# Reshaping a minibinder against a Methylopila toxin

Our starting design was a 73-residue helical minibinder, lying with its third and fourth helices against a toxin from Methylopila, or possibly one domain of that protein. Every structure and binding outcome here was computed, and none was measured.

Target: MAYRTTAAAKADLFALFRYGVENFGVAKADAYFSDLLDALDLVSDAPGVGVARPELDPPCRVLFHRLHAIYYGVESDGGVLILRVLHATRDWRRHL

Starting design: SRERERKKQAFIRSLSRAADDLGVPPEEKERYLQAVRSGEDPEEVLFELVKNAPKREYRSRAFITLLQKIDGI

Co-folded model of the target and the binder:
């Protein structure tokens, strides 16, 4: 089942791509983003892999992937909506 | 502008090549190309194409390369 992304999640991903290429070069950005795309596919195929965060607004699940946290919800049809892809810590530079 | 339209057409040609390289079936490829022609956001169409591409190995490189070409469209 394919996942959907919010506008905010798309903006997160596009910024991550551009930042990675600009600061670490195409080869490193490509490898990291390839892993990230595979993680999004995993979340879509097996939504239970992330940790439930029912206290968040909106309530969601979170999968930590290397330097980023993937926030997502499972919709009524069983589909996955990617809500955000945020740096796992505030010091993004140390982890990418 | 004429420059923006030229960049849009060049992007469409690059997207078509990427779709072929990534094994996107011809019917799906044409749907993506037509979406860009009709005014849908090129970044969103590119992401959908890459997200759903059968050949996963080169998805990331194709996305990075084509995202850089979107500027000025």
């Amino acid at each position: 089942m394919a996942y959907r992304t919010t506008a905010a999640a798309k903006a997160d991903l596009f910024a991550l791509f551009r930042y990675g290429v600009e600061n670490f070069g195409v080869a490193k950005a490509d490898a990291y983003f390839s892993d990230l795309l595979d993680a999004l596919d995993l979340v879509s195929d097996a939504p239970g892999v992330g940790v439930a965060r029912p206290e968040l607004d909106p309530p969601c699940r979170v999968l930590f992937h290397r330097l980023h946290a993937i926030y997502y919800g499972v919709e009524s049809d069983g589909g996955v909506l990617i809500l955000r892809v945020l740096h796992a810590t505030r010091d993004w530079r140390r982890h990418l | 502008s004429r420059e923006r339209e030229r960049k849009k057409q060049a992007f469409i040609r690059s997207l078509s090549r990427a779709a072929d390289d990534l094994g996107v079936p011809p019917e799906e490829k044409e749907r993506y190309l037509q979406a860009v022609r009709s005014g849908e956001d090129p970044e969103e169409v590119l992401f959908e194409l890459v997200k759903n591409a059968p050949k996963r190995e080169y998805r990331s490189r194709a996305f990075i390369t084509l995202l850089q070409k979107i500027d000025g469209i």

On binder helix 3, F47 rested against target Y3, T5, L13 and F14, while E43 and E44 paired with target R18 and K10. On helix 4, F63 met target F14 and F17, and R59, S60 and R61 faced an acidic stretch formed by target D30, D38 and D41. This was our first lead, and each candidate was built on the current lead and compared with it.

## F63L

We assessed F63L, and the binder was predicted to fall far short of the current lead. Its phenylalanine had lain against target F14 and F17; with leucine, no reliable binding arrangement emerged. Leucine is hydrophobic too, so the site probably needed the size or flat face of a ring.

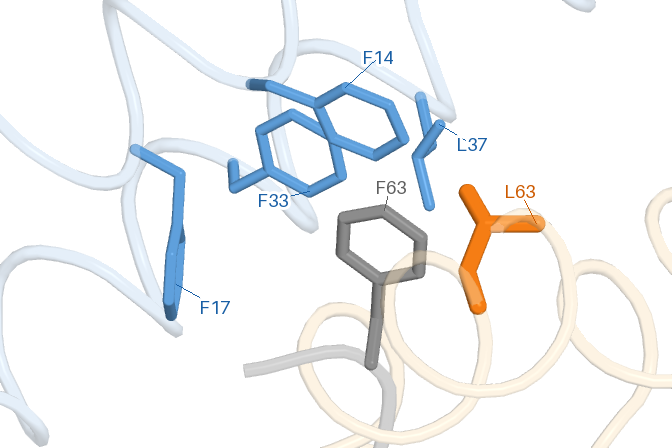
F63L beside target F14, F17, F33 and L37, with the old side chain gray, the new one orange and target residues blue. These views use one predicted model apiece and draw its polar contacts as dashes; the discussion ignores those that don't recur across predictions.

## R56P, R61Y and F63Y

The candidate with R56P, R61Y and F63Y showed a large loss in predicted affinity. Binder R56 had only grazed target D41, but R61 had formed a salt bridge with D30, and F63 had sat among aromatic rings. Removing that charge or adding a hydroxyl among the rings could each have hurt, though without a dependable model of the complex we could not separate the substitutions.

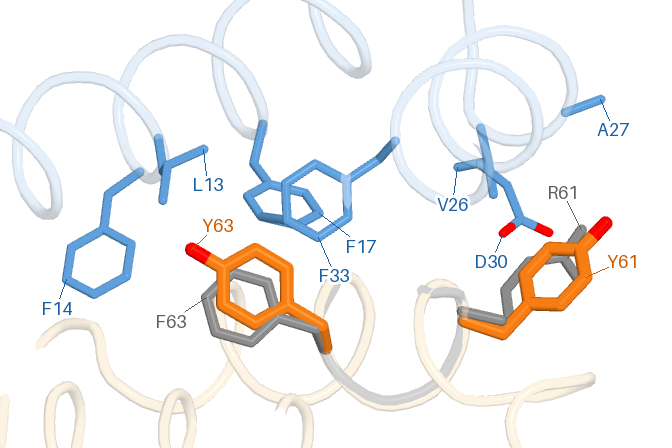
R61Y and F63Y laid onto the earlier pose, near target F14, F17, D30 and F33.

## F63E

Against the target, F63E made for a much worse predicted binder. The ring that had met target F14 and F17 became a carboxylate, and the binder found no convincing placement. Burying a charge among hydrophobic side chains is costly, which likely compounded the loss of the ring.

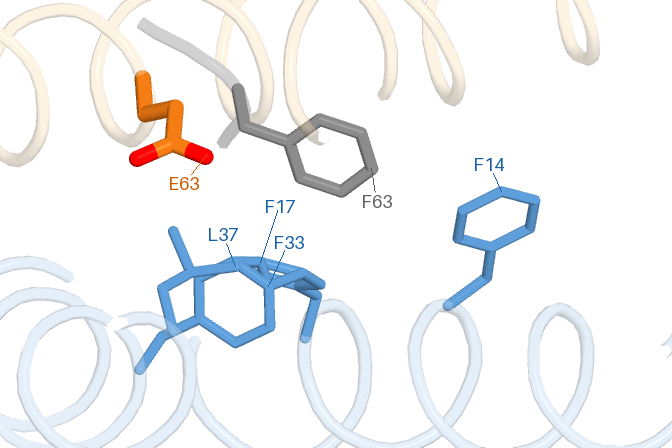
F63E laid onto the earlier pose, among target F14, F17, F33 and L37.

## E44D, R56K and I64L

We assessed E44D, R56K and I64L together, and the binder was predicted to outperform the current lead. Its shorter D44 kept the salt bridge to target K10, and K56 formed one with target D41. Position 64 traded target V21, A29 and D30 for F17 and V26. Nearby, binder L67 gained contact with F14 and F17, while R61 lost some packing.

A closer fit around the target's rings was a plausible explanation, but no substitution was isolated. We carried all three forward.

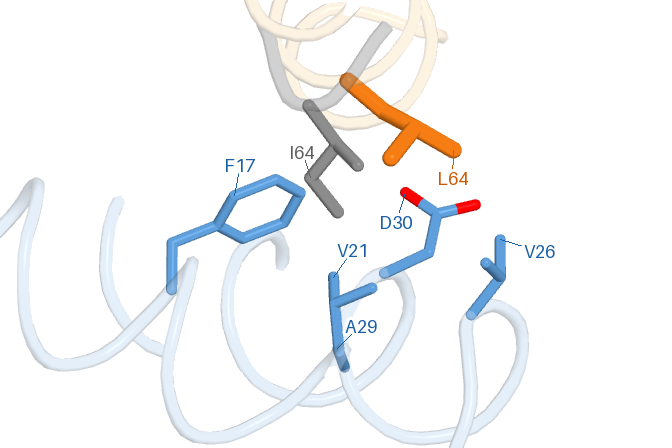
I64L near target F17, V21, V26, A29 and D30.

## D44L, R59K and R61E

Combining D44L, R59K and R61E brought a steep drop in predicted affinity, with no trustworthy pose. Binder D44 and R61 had paired with target K10 and D30, and R59 had reached both D38 and D41. Leucine could form no salt bridge, lysine lacked arginine's broad charged tip, and glutamate risked repelling D30. Any of these might have contributed.

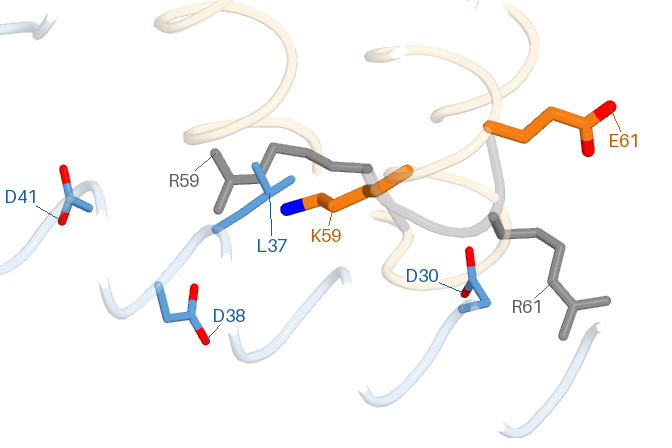
R59K and R61E with target D30, L37, D38 and D41.

## F47I, R61I and L67K

Together, F47I, R61I and L67K made for a far weaker binder in the prediction. They removed the ring against target T5, K10, L13 and F14, took away the charge paired with D30, and put lysine where leucine had met F14, F17 and R18. No clear complex formed, perhaps because hydrophobic packing and charge pairing suffered at once.

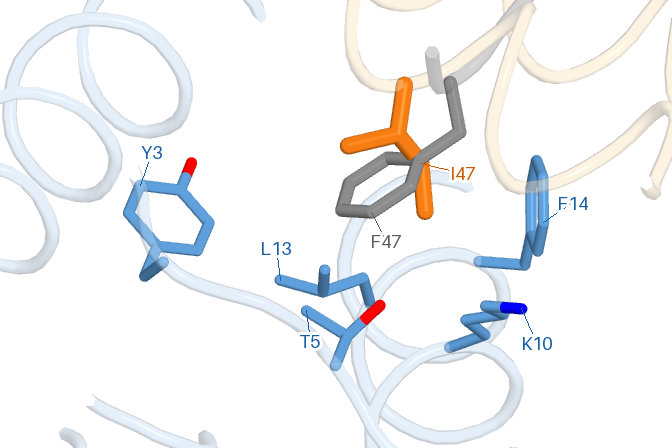
F47I near target Y3, T5, K10, L13 and F14.

## K51Y

We assessed K51Y, and the binder was expected to underperform the current lead. Like the lysine, tyrosine touched target Y3 and hydrogen-bonded to its backbone, and it also reached A2. On helix 4, R61 and L64 gained packing, while F63 lost a contact it had acquired with target F33. The bulky ring may have nudged the binder, but the contacts did not clearly explain the decline.

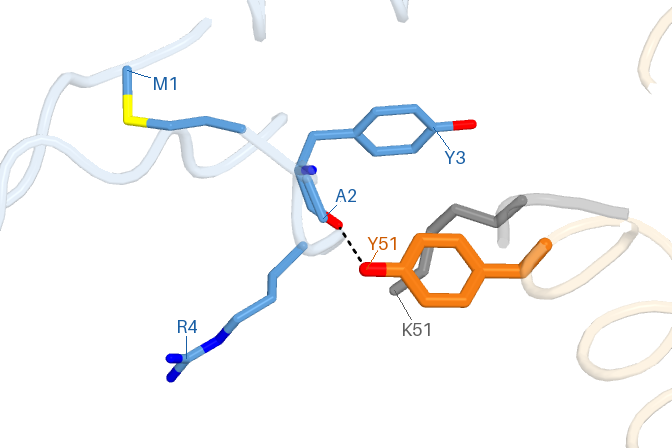
K51Y beside target M1, A2, Y3 and R4.

## F63W

The F63W candidate showed a loss in computed affinity. Tryptophan retained target F14 and F17 and reached L13 and L37, but gave up F33. Unlike the earlier replacements here, it preserved a credible pose. We inferred that this pocket suited a largely nonpolar ring, with phenylalanine the better fit.

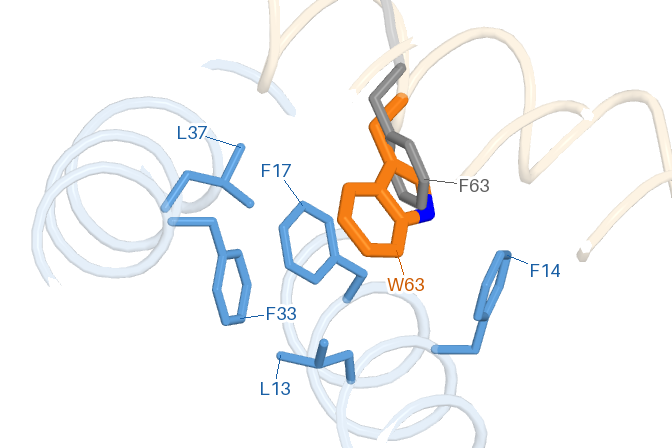
F63W among target L13, F14, F17, F33 and L37.

## E43L

Against the target, E43L left predicted binding about the same. Leucine still lay against target F14 but could not keep the salt bridge to R18. Elsewhere, binder R59 and S60 gained hydrogen bonds to the target backbone, and L67 lost F14. The salt bridge seemed dispensable when a hydrophobic side chain took its place. The current lead kept E43.

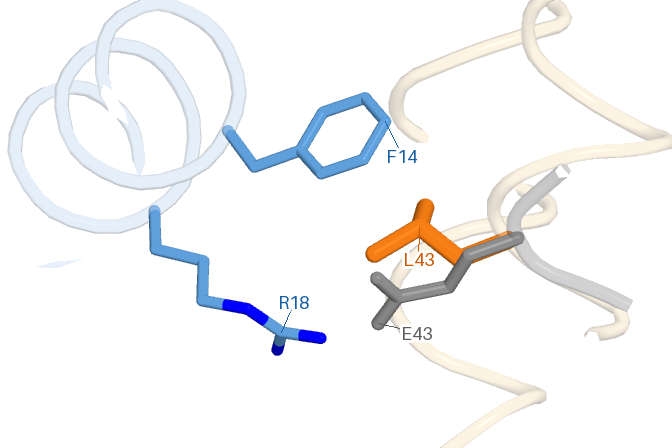
E43L beside target F14 and R18.

## R59D, F63M and L64E

We assessed R59D, F63M and L64E, and predicted binding fell far below that of the current lead. Aspartate replaced the partner of target D38 and D41 with a like charge, methionine removed the ring from the aromatic pocket, and glutamate replaced the leucine against F17 and V26. Each was a plausible mismatch, and no reliable pose remained to tell them apart.

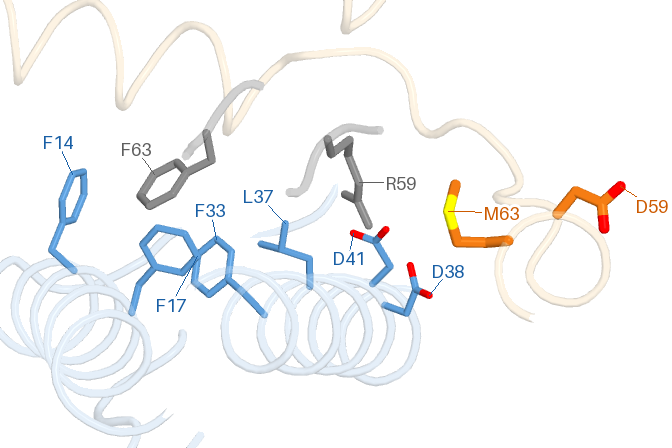
F63M and R59D laid onto the earlier pose, near target F14, F17, F33, L37, D38 and D41.

## L46A, N52L and K56R

The candidate carrying L46A, N52L and K56R suffered a large loss in modelled affinity. Binder position 46 lost its contact with target F14, position 52 made no lasting contact before or after, and position 56 switched from target D41 to D38.

The whole binder shifted: its E43 left target F14 and R18 for T5, and its D44 parted from K10. Trimming L46 may have removed a support for helix 3, though it was never tested alone.

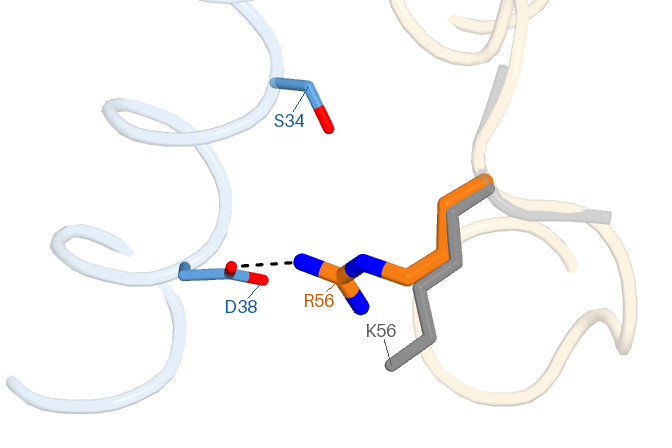
K56R near target S34 and D38, with the old binder laid onto the new pose.

## E43M, F47W and R59V

The trio of E43M, F47W and R59V made for a much poorer predicted binder, with no convincing placement. The old side chains had paired with target R18, covered the patch around L13 and F14, and bridged D38 and D41, respectively. Since E43L had been tolerated, suspicion fell more on the larger ring or the missing arginine.

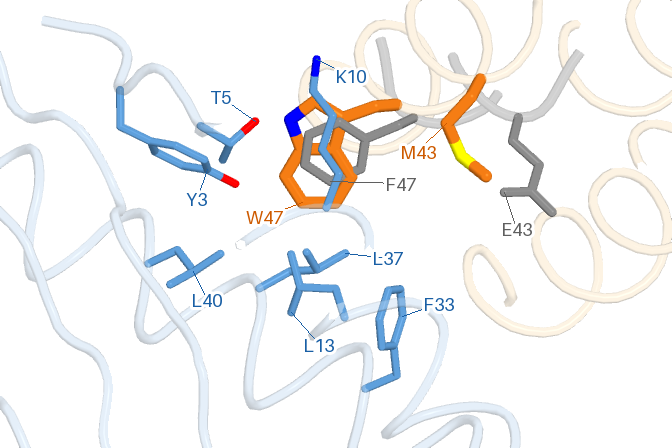
F47W and E43M, with target Y3, T5, K10, L13, L37 and L40 among the residues drawn.

## R13A, F47W and K51A

We assessed R13A, F47W and K51A, and the binder came out ahead of the current lead in the prediction. W47 kept the phenylalanine's contacts, extended to target Y3, L37 and L40, and hydrogen-bonded to T5, as an indole can and a phenyl ring cannot. A51 still touched Y3 but lost the backbone hydrogen bond, and binder K56 lost its salt bridge. Position 13, on helix 1, had no persistent target contact either way.

Tryptophan may have filled the patch better, with alanine making room, but the credit belonged to the set, which we carried forward. In hindsight, the previous candidate's trouble probably lay in R59V or in that particular combination.

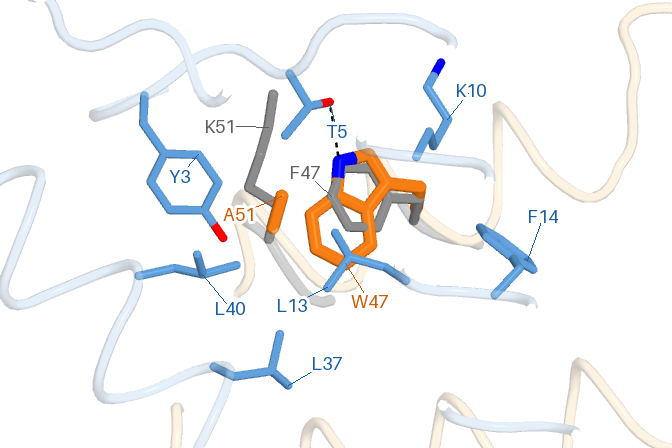
F47W and K51A with target Y3, T5, K10, L13, F14, L37 and L40.

## P42M

The P42M candidate showed a gain in predicted affinity and became the current lead. Neither residue held a steady contact with the target, so the contacts offered no explanation. Replacing proline might have altered how the start of binder helix 3 settled.

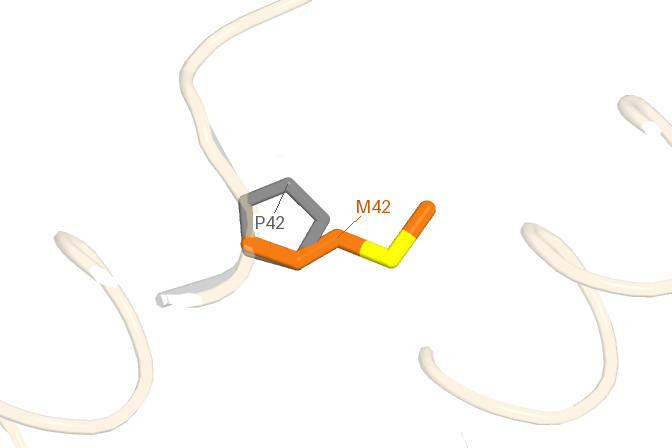
P42M, with no target residue close enough to be drawn.

## E43D

Against the target, E43D made for a far worse predicted binder. Aspartate still touched target F14 but lost the salt bridge to R18. Leucine had lost that bridge without penalty, albeit in an earlier lead. Perhaps the shorter side chain left an unpaired charge beside the ring, while offering it less nonpolar surface.

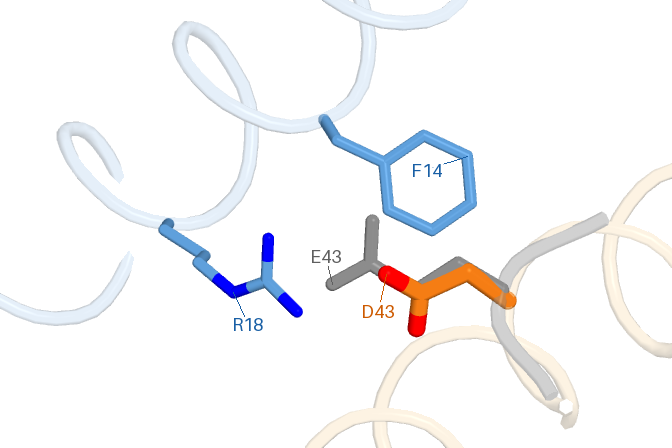
E43D beside target F14 and R18.

## E48D, K56R and S60D

We assessed E48D, K56R and S60D, and the binder was predicted to trail the current lead badly. Position 48 had no sustained target contact in either form, while R56 gained salt bridges to target D41 and D45. Binder S60 had hydrogen-bonded to both the side chain and backbone of target D30; aspartate instead brought a like charge close to it. The pose shifted and binder R61 lost its bridge to D30. Repulsion was the likeliest cause, although S60D was not isolated.

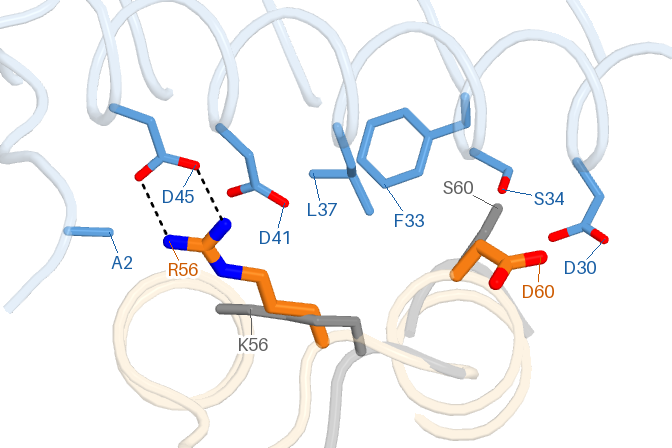
S60D and K56R near target D30, F33, S34, L37, D41 and D45.

## The resulting design

The best design overall was the P42M candidate, predicted to bind far better than the start. It carried R13A, P42M, E44D, F47W, K51A, R56K and I64L.

Final design: SRERERKKQAFIASLSRAADDLGVPPEEKERYLQAVRSGEDMEDVLWELVANAPKKEYRSRAFLTLLQKIDGI

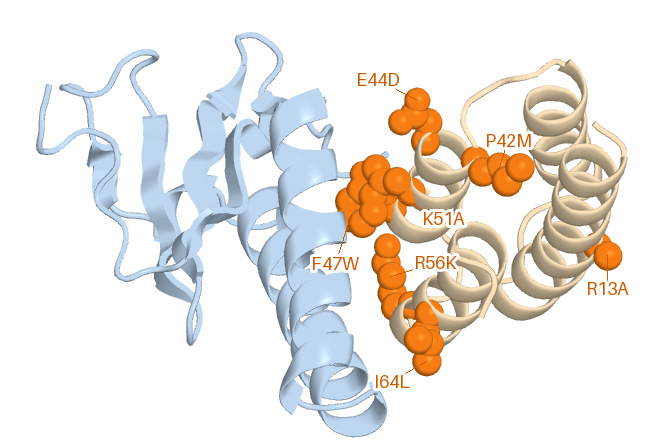
The final complex, with the target pale blue, the binder pale orange and side chains that differ from the start as orange spheres.

## What this target wants from a binder

The predictions favored a hydrophobic center built on two binder rings. Phenylalanine at 63, against target F14, F17 and F33, beat leucine, glutamate and tryptophan. Tryptophan at 47 spanned the patch from target Y3 to L40, in a design with a small alanine at 51. Binder leucines at 46, 64 and 67 completed the packing around target F14 and F17, and methionine was preferred to proline at 42 for reasons that stayed unclear.

Around that center, the favored designs matched the target's charges: R59 faced D38 and D41, S60 and R61 held D30, and D44 paired with K10, though these preferences rested on combined substitutions. Position 43 accepted glutamate or leucine against target F14. The predictions argued against aspartate at 43, tyrosine at 51, charges in the hydrophobic center, and acidic side chains at binder positions 59 to 61, opposite the target's own acidic stretch.